A site where a helix gives way to an exposed loop poses a mixed chemical problem. Amide and carboxylate side chains need polar partners to replace the water they lose, while neighbouring proline, valine and tyrosine offer small nonpolar surfaces that must be matched in shape. Here an antibody Fv faces such a site on a DUF4286 family protein from Pseudomonadota.

Target sequence: MKFTYVVLTNPTSPEDEAEFNRWYTEQHLKDVLRVPGVVSAQRYKRTEKQRGSGPQQWSYLALYECDAKDPDVVTNGIQERYNTPDMVISPTLAEARYACYFEPITDVVRKPGA

Starting Fv: VH: EVQLVESGGGLIQPGGSLRLSCVVSGFKISNNQMSWIRQAPGKGLEWVSVIFLNGYTKYADSVKGRFTISRDSSQNTLYLQMNSLRAEDTAVYYCARRDVRTMAWGQGTLVTVSS VL: DIQMTQSPSPLSASVGDRVTITCQASQDIDKYLNWYQQKPGKAPKLLIHDASTLEAGVPSRFSGSGSGTDFTFTISSLQPEDIATYYCQQIKTWLVTFGGGTKVEIK

In silico complex, binder last:
């Protein structure tokens, strides 16, 4: 089955942001991509301008496209690697985070050739 | 400072039950892979059980179905519920936290299963 | 599961002797191997991590080497206080495994 693993994170502090991004981009994405069932990964930074004016809790997003028997394959693969040599976790990653699996309920819908 | 303190060991008859506790400090138990490791008298070190960050658990075949690892994040405490105890379960039981390249150990608590 | 085969199982040596203990992993574990010292009635004490890195406060007569599957632990000059059982541990995977131990005695 196909699903997207949505992860919203912050660095532990503004002082840690550079190392957080270095670790995440240079190491962590590759480590997660080695987990069985993970097909692709992309990182995003929250833009300064937003449609709403409410509090903006998360500064960074990672989207992992997955294909596995079920999400437990990815969950177990991550947990067995987490904070081992196969997936070193930076101390600059804030403890509070959002992580959730979503399955597609439509095909990709694209704007017609304009 | 990281500290792990086991308790709840003692003398119990075969078929009995016992619950071990491990109070930890210097880290949050829910953010760490936690394990029980045991050592029978005069024998080597044997992994018993693990609880992962997401709450999933795994057990050595020798204890599966009889032992249950659990945690209480509010009390920063790891547990091992041991049921249907056998003479071969006699050991010092250690609580351990896994880091990337090392482990932190408690002092151990002795469980003796004897008539 | 990664099996750790440790030898020799018991070892007797004289004060001042060079002591060598070997540990073999059933799979490549890179350098993710630890050495512990355990004295009777005590928890294992970590001496070496990453195959060769001494922990703070560990005397320089202790050393480790190796990578992949074959590892060596050495005491360059055995002292009376080194009487203990020594264990290797692989920590490459989530399931840590231990060698069978080497009891070192003074003859």
């Amino acid at each position: 089955m196909k699903f997207t693993y949505v992860v919203l994170t912050n660095p532990t502090s503004p002082e840690d942001e550079a190392e957080f991004n270095r670790w995440y981009t240079e190491q962590h994405l590759k480590d997660v991509l080695r987990v069985p069932g993970v097909v692709s990964a992309q990182r995003y930074k929250r833009t300064e301008k937003q449609r709403g004016s409410g509090p903006q809790q998360w500064s960074y997003l990672a989207l992992y496209e997955c294909d596995a028997k079920d999400p437990d394959v990815v969950t177990n693969g991550i947990q067995e690697r987490y904070n081992t040599p196969d997936m070193v976790i930076s101390p600059t990653l804030a403890e509070a985070r959002y992580a959730c699996y979503f399955e597609p309920i439509t095909d990709v819908v694209r704007k017609p050739g304009a | 400072e990281v500290q792990l303190v086991e308790s709840g060991g003692g003398l119990i008859q075969p078929g009995g039950s016992l619950r071990l506790s491990c109070v930890v400090s210097g880290f949050k138990i829910s953010n760490n892979q936690m394990s029980w490791i045991r050592q029978a008298p005069g024998k080597g070190l044997e992994w018993v059980s693990v609880i992962f960050l997401n709450g999933y658990t795994k057990y050595a075949d020798s204890v599966k179905g009889r032992f249950t690892i659990s945690r209480d994040s509010s009390q920063n405490t790891l547990y091992l519920q041991m049921n249907s105890l056998r003479a071969e379960d006699t050991a010092v039981y250690y609580c351990a936290r896994r880091d990337v390249r090392t482990m932190a150990w408690g002092q151990g608590t002795l469980v003796t299963v004897s008539s | 599961d990664i099996q750790m085969t440790q030898s020799p199982s018991p070892l007797s040596a004289s004060v001042g002797d060079r002591v060598t203990i070997t540990c073999q992993a059933s799979q490549d574990i890179d350098k993710y191997l630890n050495w512990y010292q355990q004295k009777p009635g005590k928890a294992p004490k970590l001496l070496i991590h990453d195959a060769s890195t001494l922990e703070a406060g560990v005397p320089s007569r202790f050393s480790g080497s190796g990578s992949g599957t074959d590892f060596t632990f050495t005491i360059s000059s055995l002292q009376p206080e080194d009487i203990a059982t020594y264990y290797c541990q692989q920590i490459k995977t989530w399931l840590v495994t231990f060698g069978g131990g080497t009891k070192v005695e003074i003859k």

All structures and binding outcomes here are predictions, with no experimental affinity data behind them. Antibody residues are marked heavy or light and numbered sequentially along each chain. Each candidate is compared with the parent sequence, the best design up to that point.

Initially, heavy CDR-H2 lies against target Asn76, Gln79, Glu80 and Tyr82. Heavy Lys58 forms a salt bridge with target Glu80, which light Trp94 also touches. CDR-H3 and the light chain cover the target loop from Asn83 to Val88.

## Candidate 1

Heavy Phe52Trp, heavy Val100Thr and light Tyr32Ile are together predicted to be severely damaging. In the parent sequence, heavy Phe52 rests on target Gln79 and Glu80, heavy Val100 on the target loop, and light Tyr32 on target Pro85. The candidate cannot be placed reliably, so added bulk, added polarity and a lost ring all remain possible causes.

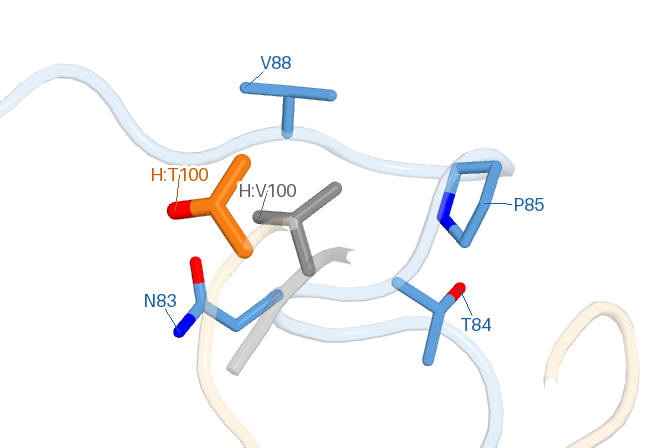
Heavy Val100Thr superimposed on the parent pose, with the old side chain in gray, the new one in orange and target Asn83, Thr84, Pro85 and Val88 in blue. Only one of the repeated predictions is pictured each time, with dashes for its possible hydrogen bonds; some don't hold up in repeat predictions, and the text doesn't count them.

## Candidate 2

With heavy Tyr56Asn, predicted binding is improved. The tyrosine lies against target Asn76, whereas the smaller asparagine only grazes it. Less contact does not itself explain a gain, although a compact amide may suit this polar helix face better than a ring. The mutation is carried forward.

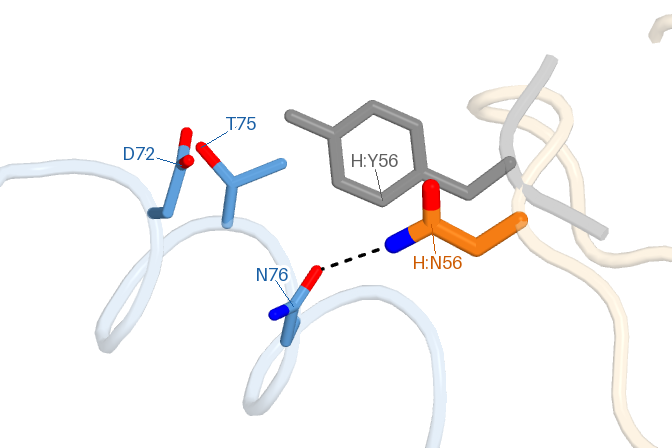
Heavy Tyr56Asn beside target Asp72, Thr75 and Asn76.

## Candidate 3

The predicted effect of heavy Arg98Asp with heavy Asp99Glu is strongly negative. Beforehand, the arginine contacts target Thr84 and the aspartate hydrogen-bonds to target Asn83; afterwards, no dependable binding mode emerges. A more negative CDR-H3 may be ill suited to a site bearing carboxylates, but the mutations are not separated.

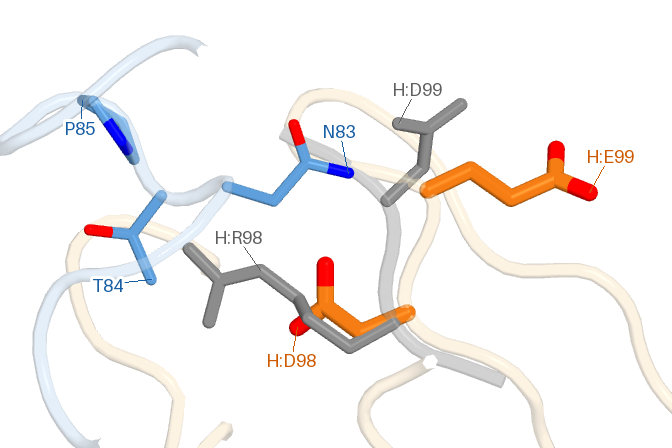
Heavy Arg98Asp and Asp99Glu overlaid on the parent pose, with target Asn83, Thr84 and Pro85.

## Candidate 4

Heavy Phe52Ile and Asp99Tyr give a much lower predicted affinity. They replace the ring that meets target Gln79 and the carboxylate that bonds to target Asn83. The resulting complex is too uncertain to show what either new side chain does.

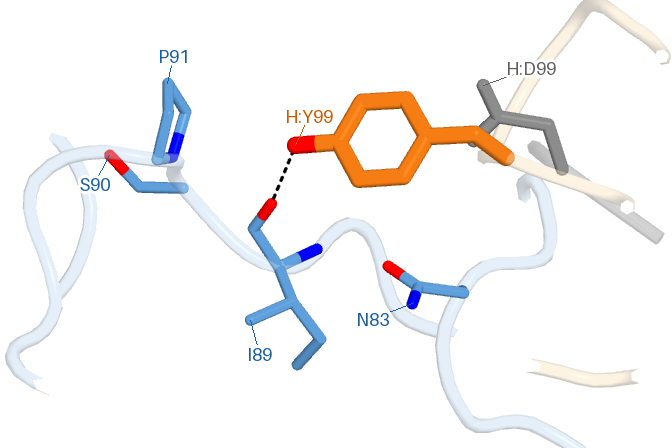
Heavy Asp99Tyr with target Asn83, Ile89, Ser90 and Pro91.

## Candidate 5

When heavy Arg98Thr, heavy Asp99Gly and light Tyr32Phe are combined, predicted binding is greatly reduced. The original residues engage target Thr84, Asn83 and Pro85, respectively, and the candidate has no trustworthy placement. A shorter side chain next to a flexible glycine could loosen CDR-H3, though this is conjecture.

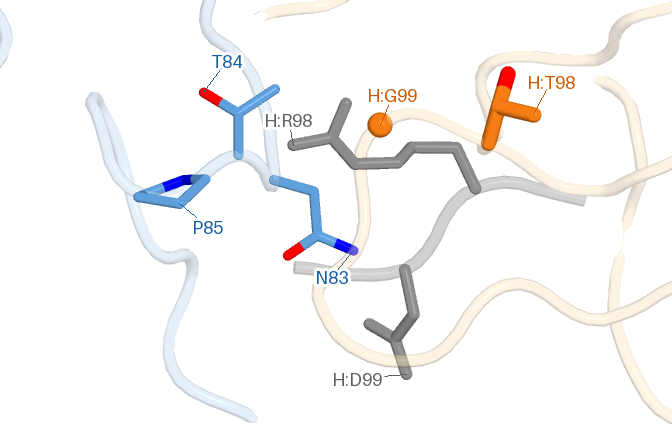
Heavy Arg98Thr and Asp99Gly overlaid on the parent pose, near target Asn83, Thr84 and Pro85.

## Candidate 6

The combination of heavy Ile29Asn, heavy Thr57Ser and light Lys92Arg is predicted to be advantageous. Neither heavy position touches the target consistently, before or after. Light Arg92 preserves the lysine's salt bridge to target Asp86 and also leans on target Pro85, while heavy Val100 loses contact with target Thr84.

Arginine's broad, flat guanidinium group can supply both charge and packing surface. That is a plausible source of the gain, but indirect effects of the heavy mutations cannot be excluded. All three enter the parent sequence.

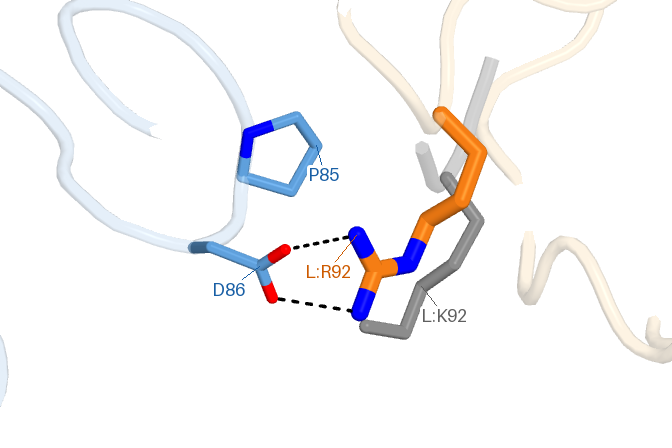
Light Lys92Arg beside target Pro85 and Asp86.

## Candidate 7

Heavy Asn54Gln, Asn56Thr and Arg98Gln have a strongly negative predicted effect. In the current parent sequence, both asparagines hydrogen-bond to target Gln79. Heavy Thr56 keeps its bond but lacks the asparagine's packing, and heavy Gln54 scarcely meets that residue. Heavy Gln98 gives up target Thr84, which heavy Val100 regains, and only brushes target Asn83. Thinner contact with both helix and loop may account for the decline.

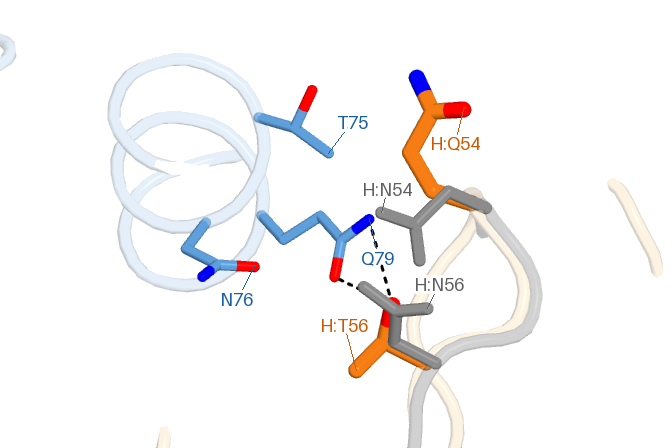
Heavy Asn56Thr and Asn54Gln with target Thr75, Asn76 and Gln79.

## Candidate 8

Predicted affinity is far lower with heavy Asn54Gln, heavy Asp99Gln and light Tyr32Ala. Here heavy Gln54 retains the hydrogen bond to target Gln79 and adds packing against it and target Thr75, while heavy Val100 recovers target Thr84. However, heavy Gln99 loses the bond to target Asn83, and light Ala32 no longer reaches target Pro85. Uncovering the proline may be costly, but no single mutation can be blamed.

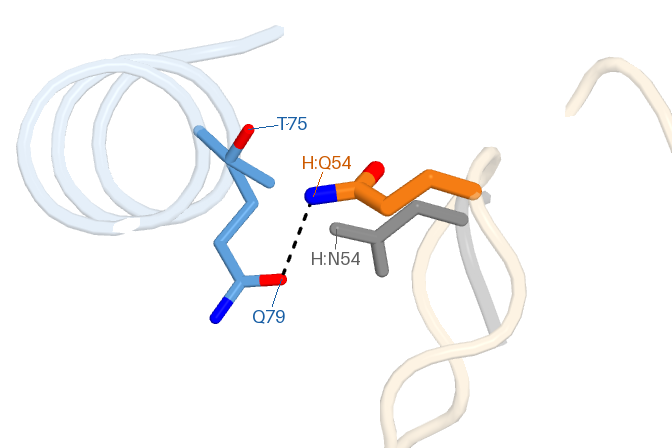
Heavy Asn54Gln next to target Thr75 and Gln79.

## Candidate 9

Pairing heavy Leu53Val with light Arg92Val is predicted to be highly damaging. The leucine normally touches target Tyr82, and the arginine engages target Pro85 and Asp86. The new complex is not modelled with confidence. Valine is shorter than either residue and cannot form a salt bridge, so both regions may suffer.

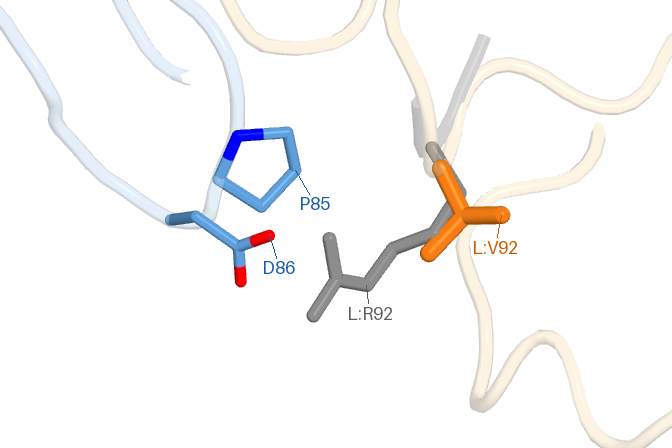
Light Arg92Val with target Pro85 and Asp86.

## Candidate 10

Heavy Asn56Tyr restores the starting residue, and predicted binding is reduced. The asparagine's hydrogen bond and packing with target Gln79 give way to contact with target Asn76 and Glu80, including a hydrogen bond to the latter. Nearby, heavy Phe52 gains target Glu80 and heavy Leu53 gains a backbone hydrogen bond with target Gln79. Heavy Asn54 trades its bond to that glutamine for simple packing, and heavy Asn31 leaves target Glu95.

In agreement with candidate 2, asparagine is preferred despite the tyrosine's new contacts, perhaps because it preserves the polar side-chain arrangement around target Gln79.

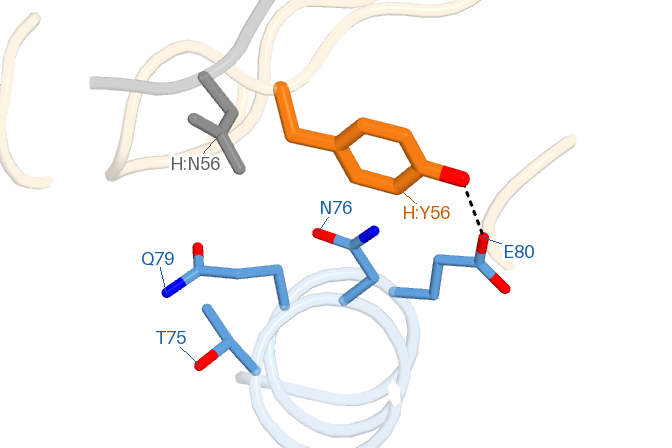
Heavy Asn56Tyr among target Thr75, Asn76, Gln79 and Glu80.

## Candidate 11

For heavy Phe52Val, Asn54Met and Arg98Gln, the predicted effect is sharply negative. The mutations remove an aromatic contact and a hydrogen-bonding amide at target Gln79, along with the arginine that rests on target Thr84. Without a credible pose for the candidate, their individual costs remain unknown.

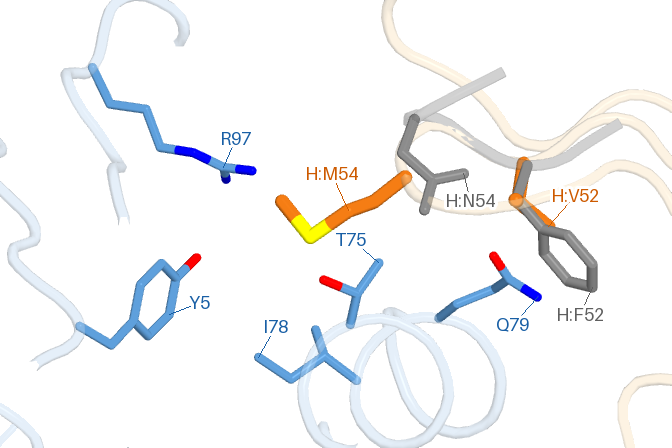
Heavy Asn54Met and Phe52Val superimposed on the parent pose, with target Tyr5, Thr75, Ile78, Gln79 and Arg97.

## Candidate 12

Heavy Asn56Phe, heavy Val100Ile and light Trp94Tyr leave predicted affinity much lower. Heavy Phe56 still touches target Gln79 but cannot hydrogen-bond through its side chain, and the bond from heavy Asn54 also disappears. Heavy Ile100 keeps target Asn83 and Val88 but loses Pro85. Light Tyr94 contacts target Glu80 as the tryptophan does. Lost polar bonding and poorer proline coverage are both reasonable explanations.

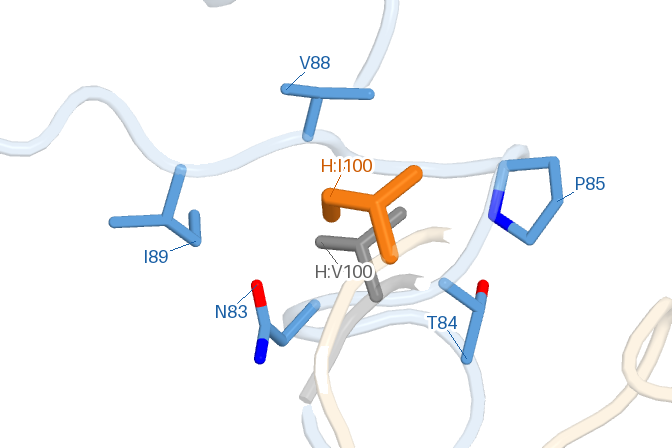
Heavy Val100Ile with target Asn83, Thr84, Pro85, Val88 and Ile89.

## Candidate 13

Light Tyr32Asp with light Ile91Leu is predicted to be damaging. The aspartate still contacts target Pro85, and light position 91 stays at the fringe of that residue. Light Arg92, however, loses its packing against the proline, suggesting that the mutations disturb how neighbouring side chains fit around it.

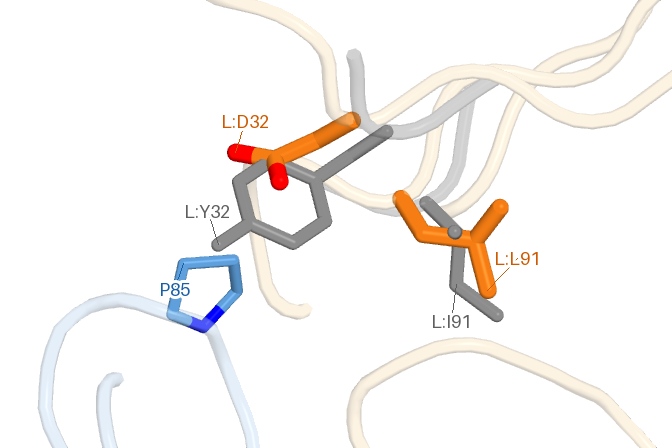
Light Tyr32Asp and Ile91Leu around target Pro85.

## Candidate 14

Heavy Asp99Ser is predicted to be tolerated, with essentially no change, and the parent sequence is retained. The aspartate's hydrogen bond to target Asn83 dwindles to a glancing contact. That bond apparently contributes little, perhaps because it only repays the cost of removing water from a carboxylate. Its loss alone is therefore unlikely to explain candidates 3, 4, 5 and 8.

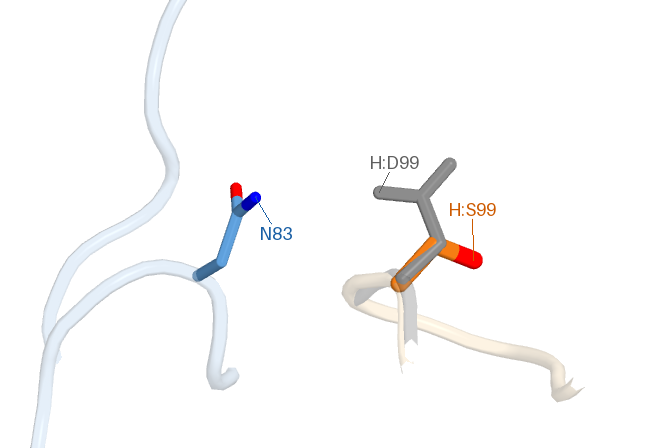
Heavy Asp99Ser beside target Asn83.

## Candidate 15

With light Tyr32Leu alone, predicted binding is greatly reduced. Leucine still meets target Pro85, but light Arg92 again loses contact with that proline. Aromatic faces pack favorably against proline rings, and the tyrosine may also help position the arginine. This reading fits the aspartate and alanine candidates, and suggests that hydrophobicity alone is insufficient here.

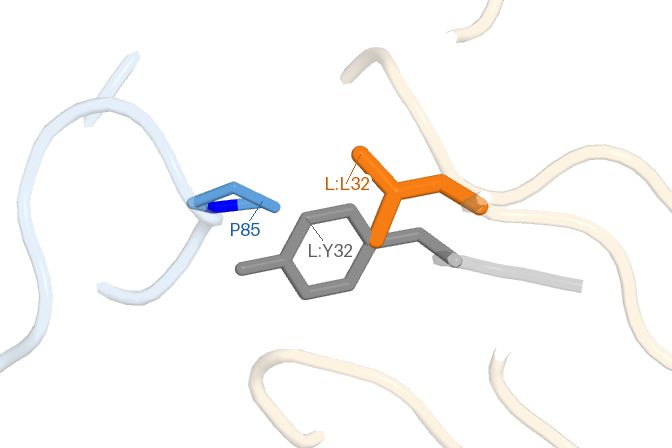
Light Tyr32Leu next to target Pro85.

## Candidate 16

Heavy Leu53Phe and Asn54Ser give a much higher predicted affinity. Where leucine touches only target Tyr82, phenylalanine spreads across target Ile78, Gln79 and Tyr82, and serine maintains the hydrogen bond to target Gln79. Heavy Arg98 gains a hydrogen bond to the backbone of target Asn83. At target Glu95, the salt bridge from heavy Lys28 and the packing from heavy Asn31 are lost.

The ring probably covers more nonpolar surface, and its smaller neighbour may make room for it, although neither mutation is tested alone. Both are carried forward.

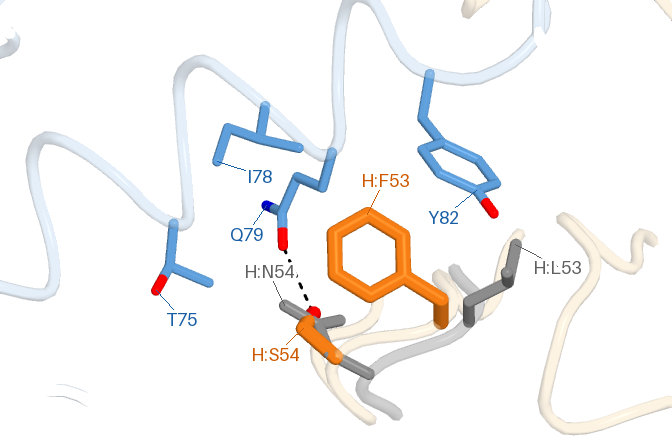
Heavy Leu53Phe and Asn54Ser with target Thr75, Ile78, Gln79 and Tyr82.

## The resulting design

Candidate 16 is the best design overall, with predicted binding greatly improved over the start. It carries heavy Ile29Asn, Leu53Phe, Asn54Ser, Tyr56Asn and Thr57Ser, plus light Lys92Arg, and its interface is modelled with confidence.

Final Fv: VH: EVQLVESGGGLIQPGGSLRLSCVVSGFKNSNNQMSWIRQAPGKGLEWVSVIFFSGNSKYADSVKGRFTISRDSSQNTLYLQMNSLRAEDTAVYYCARRDVRTMAWGQGTLVTVSS VL: DIQMTQSPSPLSASVGDRVTITCQASQDIDKYLNWYQQKPGKAPKLLIHDASTLEAGVPSRFSGSGSGTDFTFTISSLQPEDIATYYCQQIRTWLVTFGGGTKVEIK

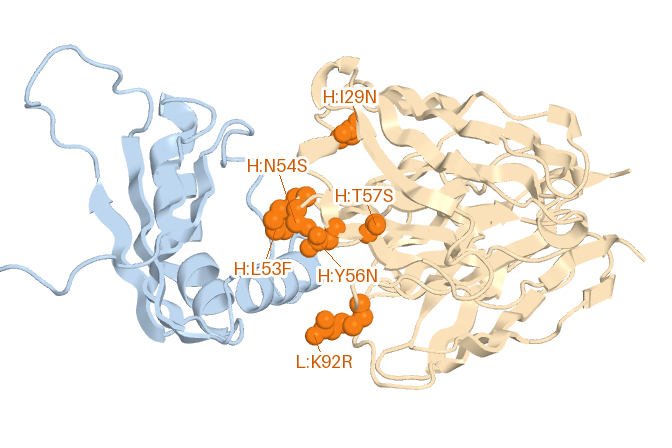
The final complex, with the target in pale blue, the antibody in pale orange and side chains that differ from the start as orange spheres.

At the target helix, the predictions favor aromatic packing interleaved with small polar groups. Heavy Phe52 and Phe53 cover target Gln79, the latter extending to target Ile78 and Tyr82, while heavy Ser54 and Asn56 hydrogen-bond to the glutamine. The nearby acids are paired with cations: heavy Lys58 with target Glu80, flanked by light Trp94, and light Arg92 with target Asp86.

At the target loop, the favored arrangement surrounds Pro85 with aromatic light Tyr32, light Arg92 and compact heavy Val100. Heavy Arg98 and the main chain of heavy Val100 bond to the backbone of target Asn83, whereas heavy position 99 accepts serine in place of aspartate.

The clearest things to avoid, each shown by a single mutation, are tyrosine at heavy 56 and leucine at light 32. The predictions also disfavor every candidate that replaces heavy Phe52, Arg98 or Val100, or removes the charge at light 92, although those changes occur only in combination with others.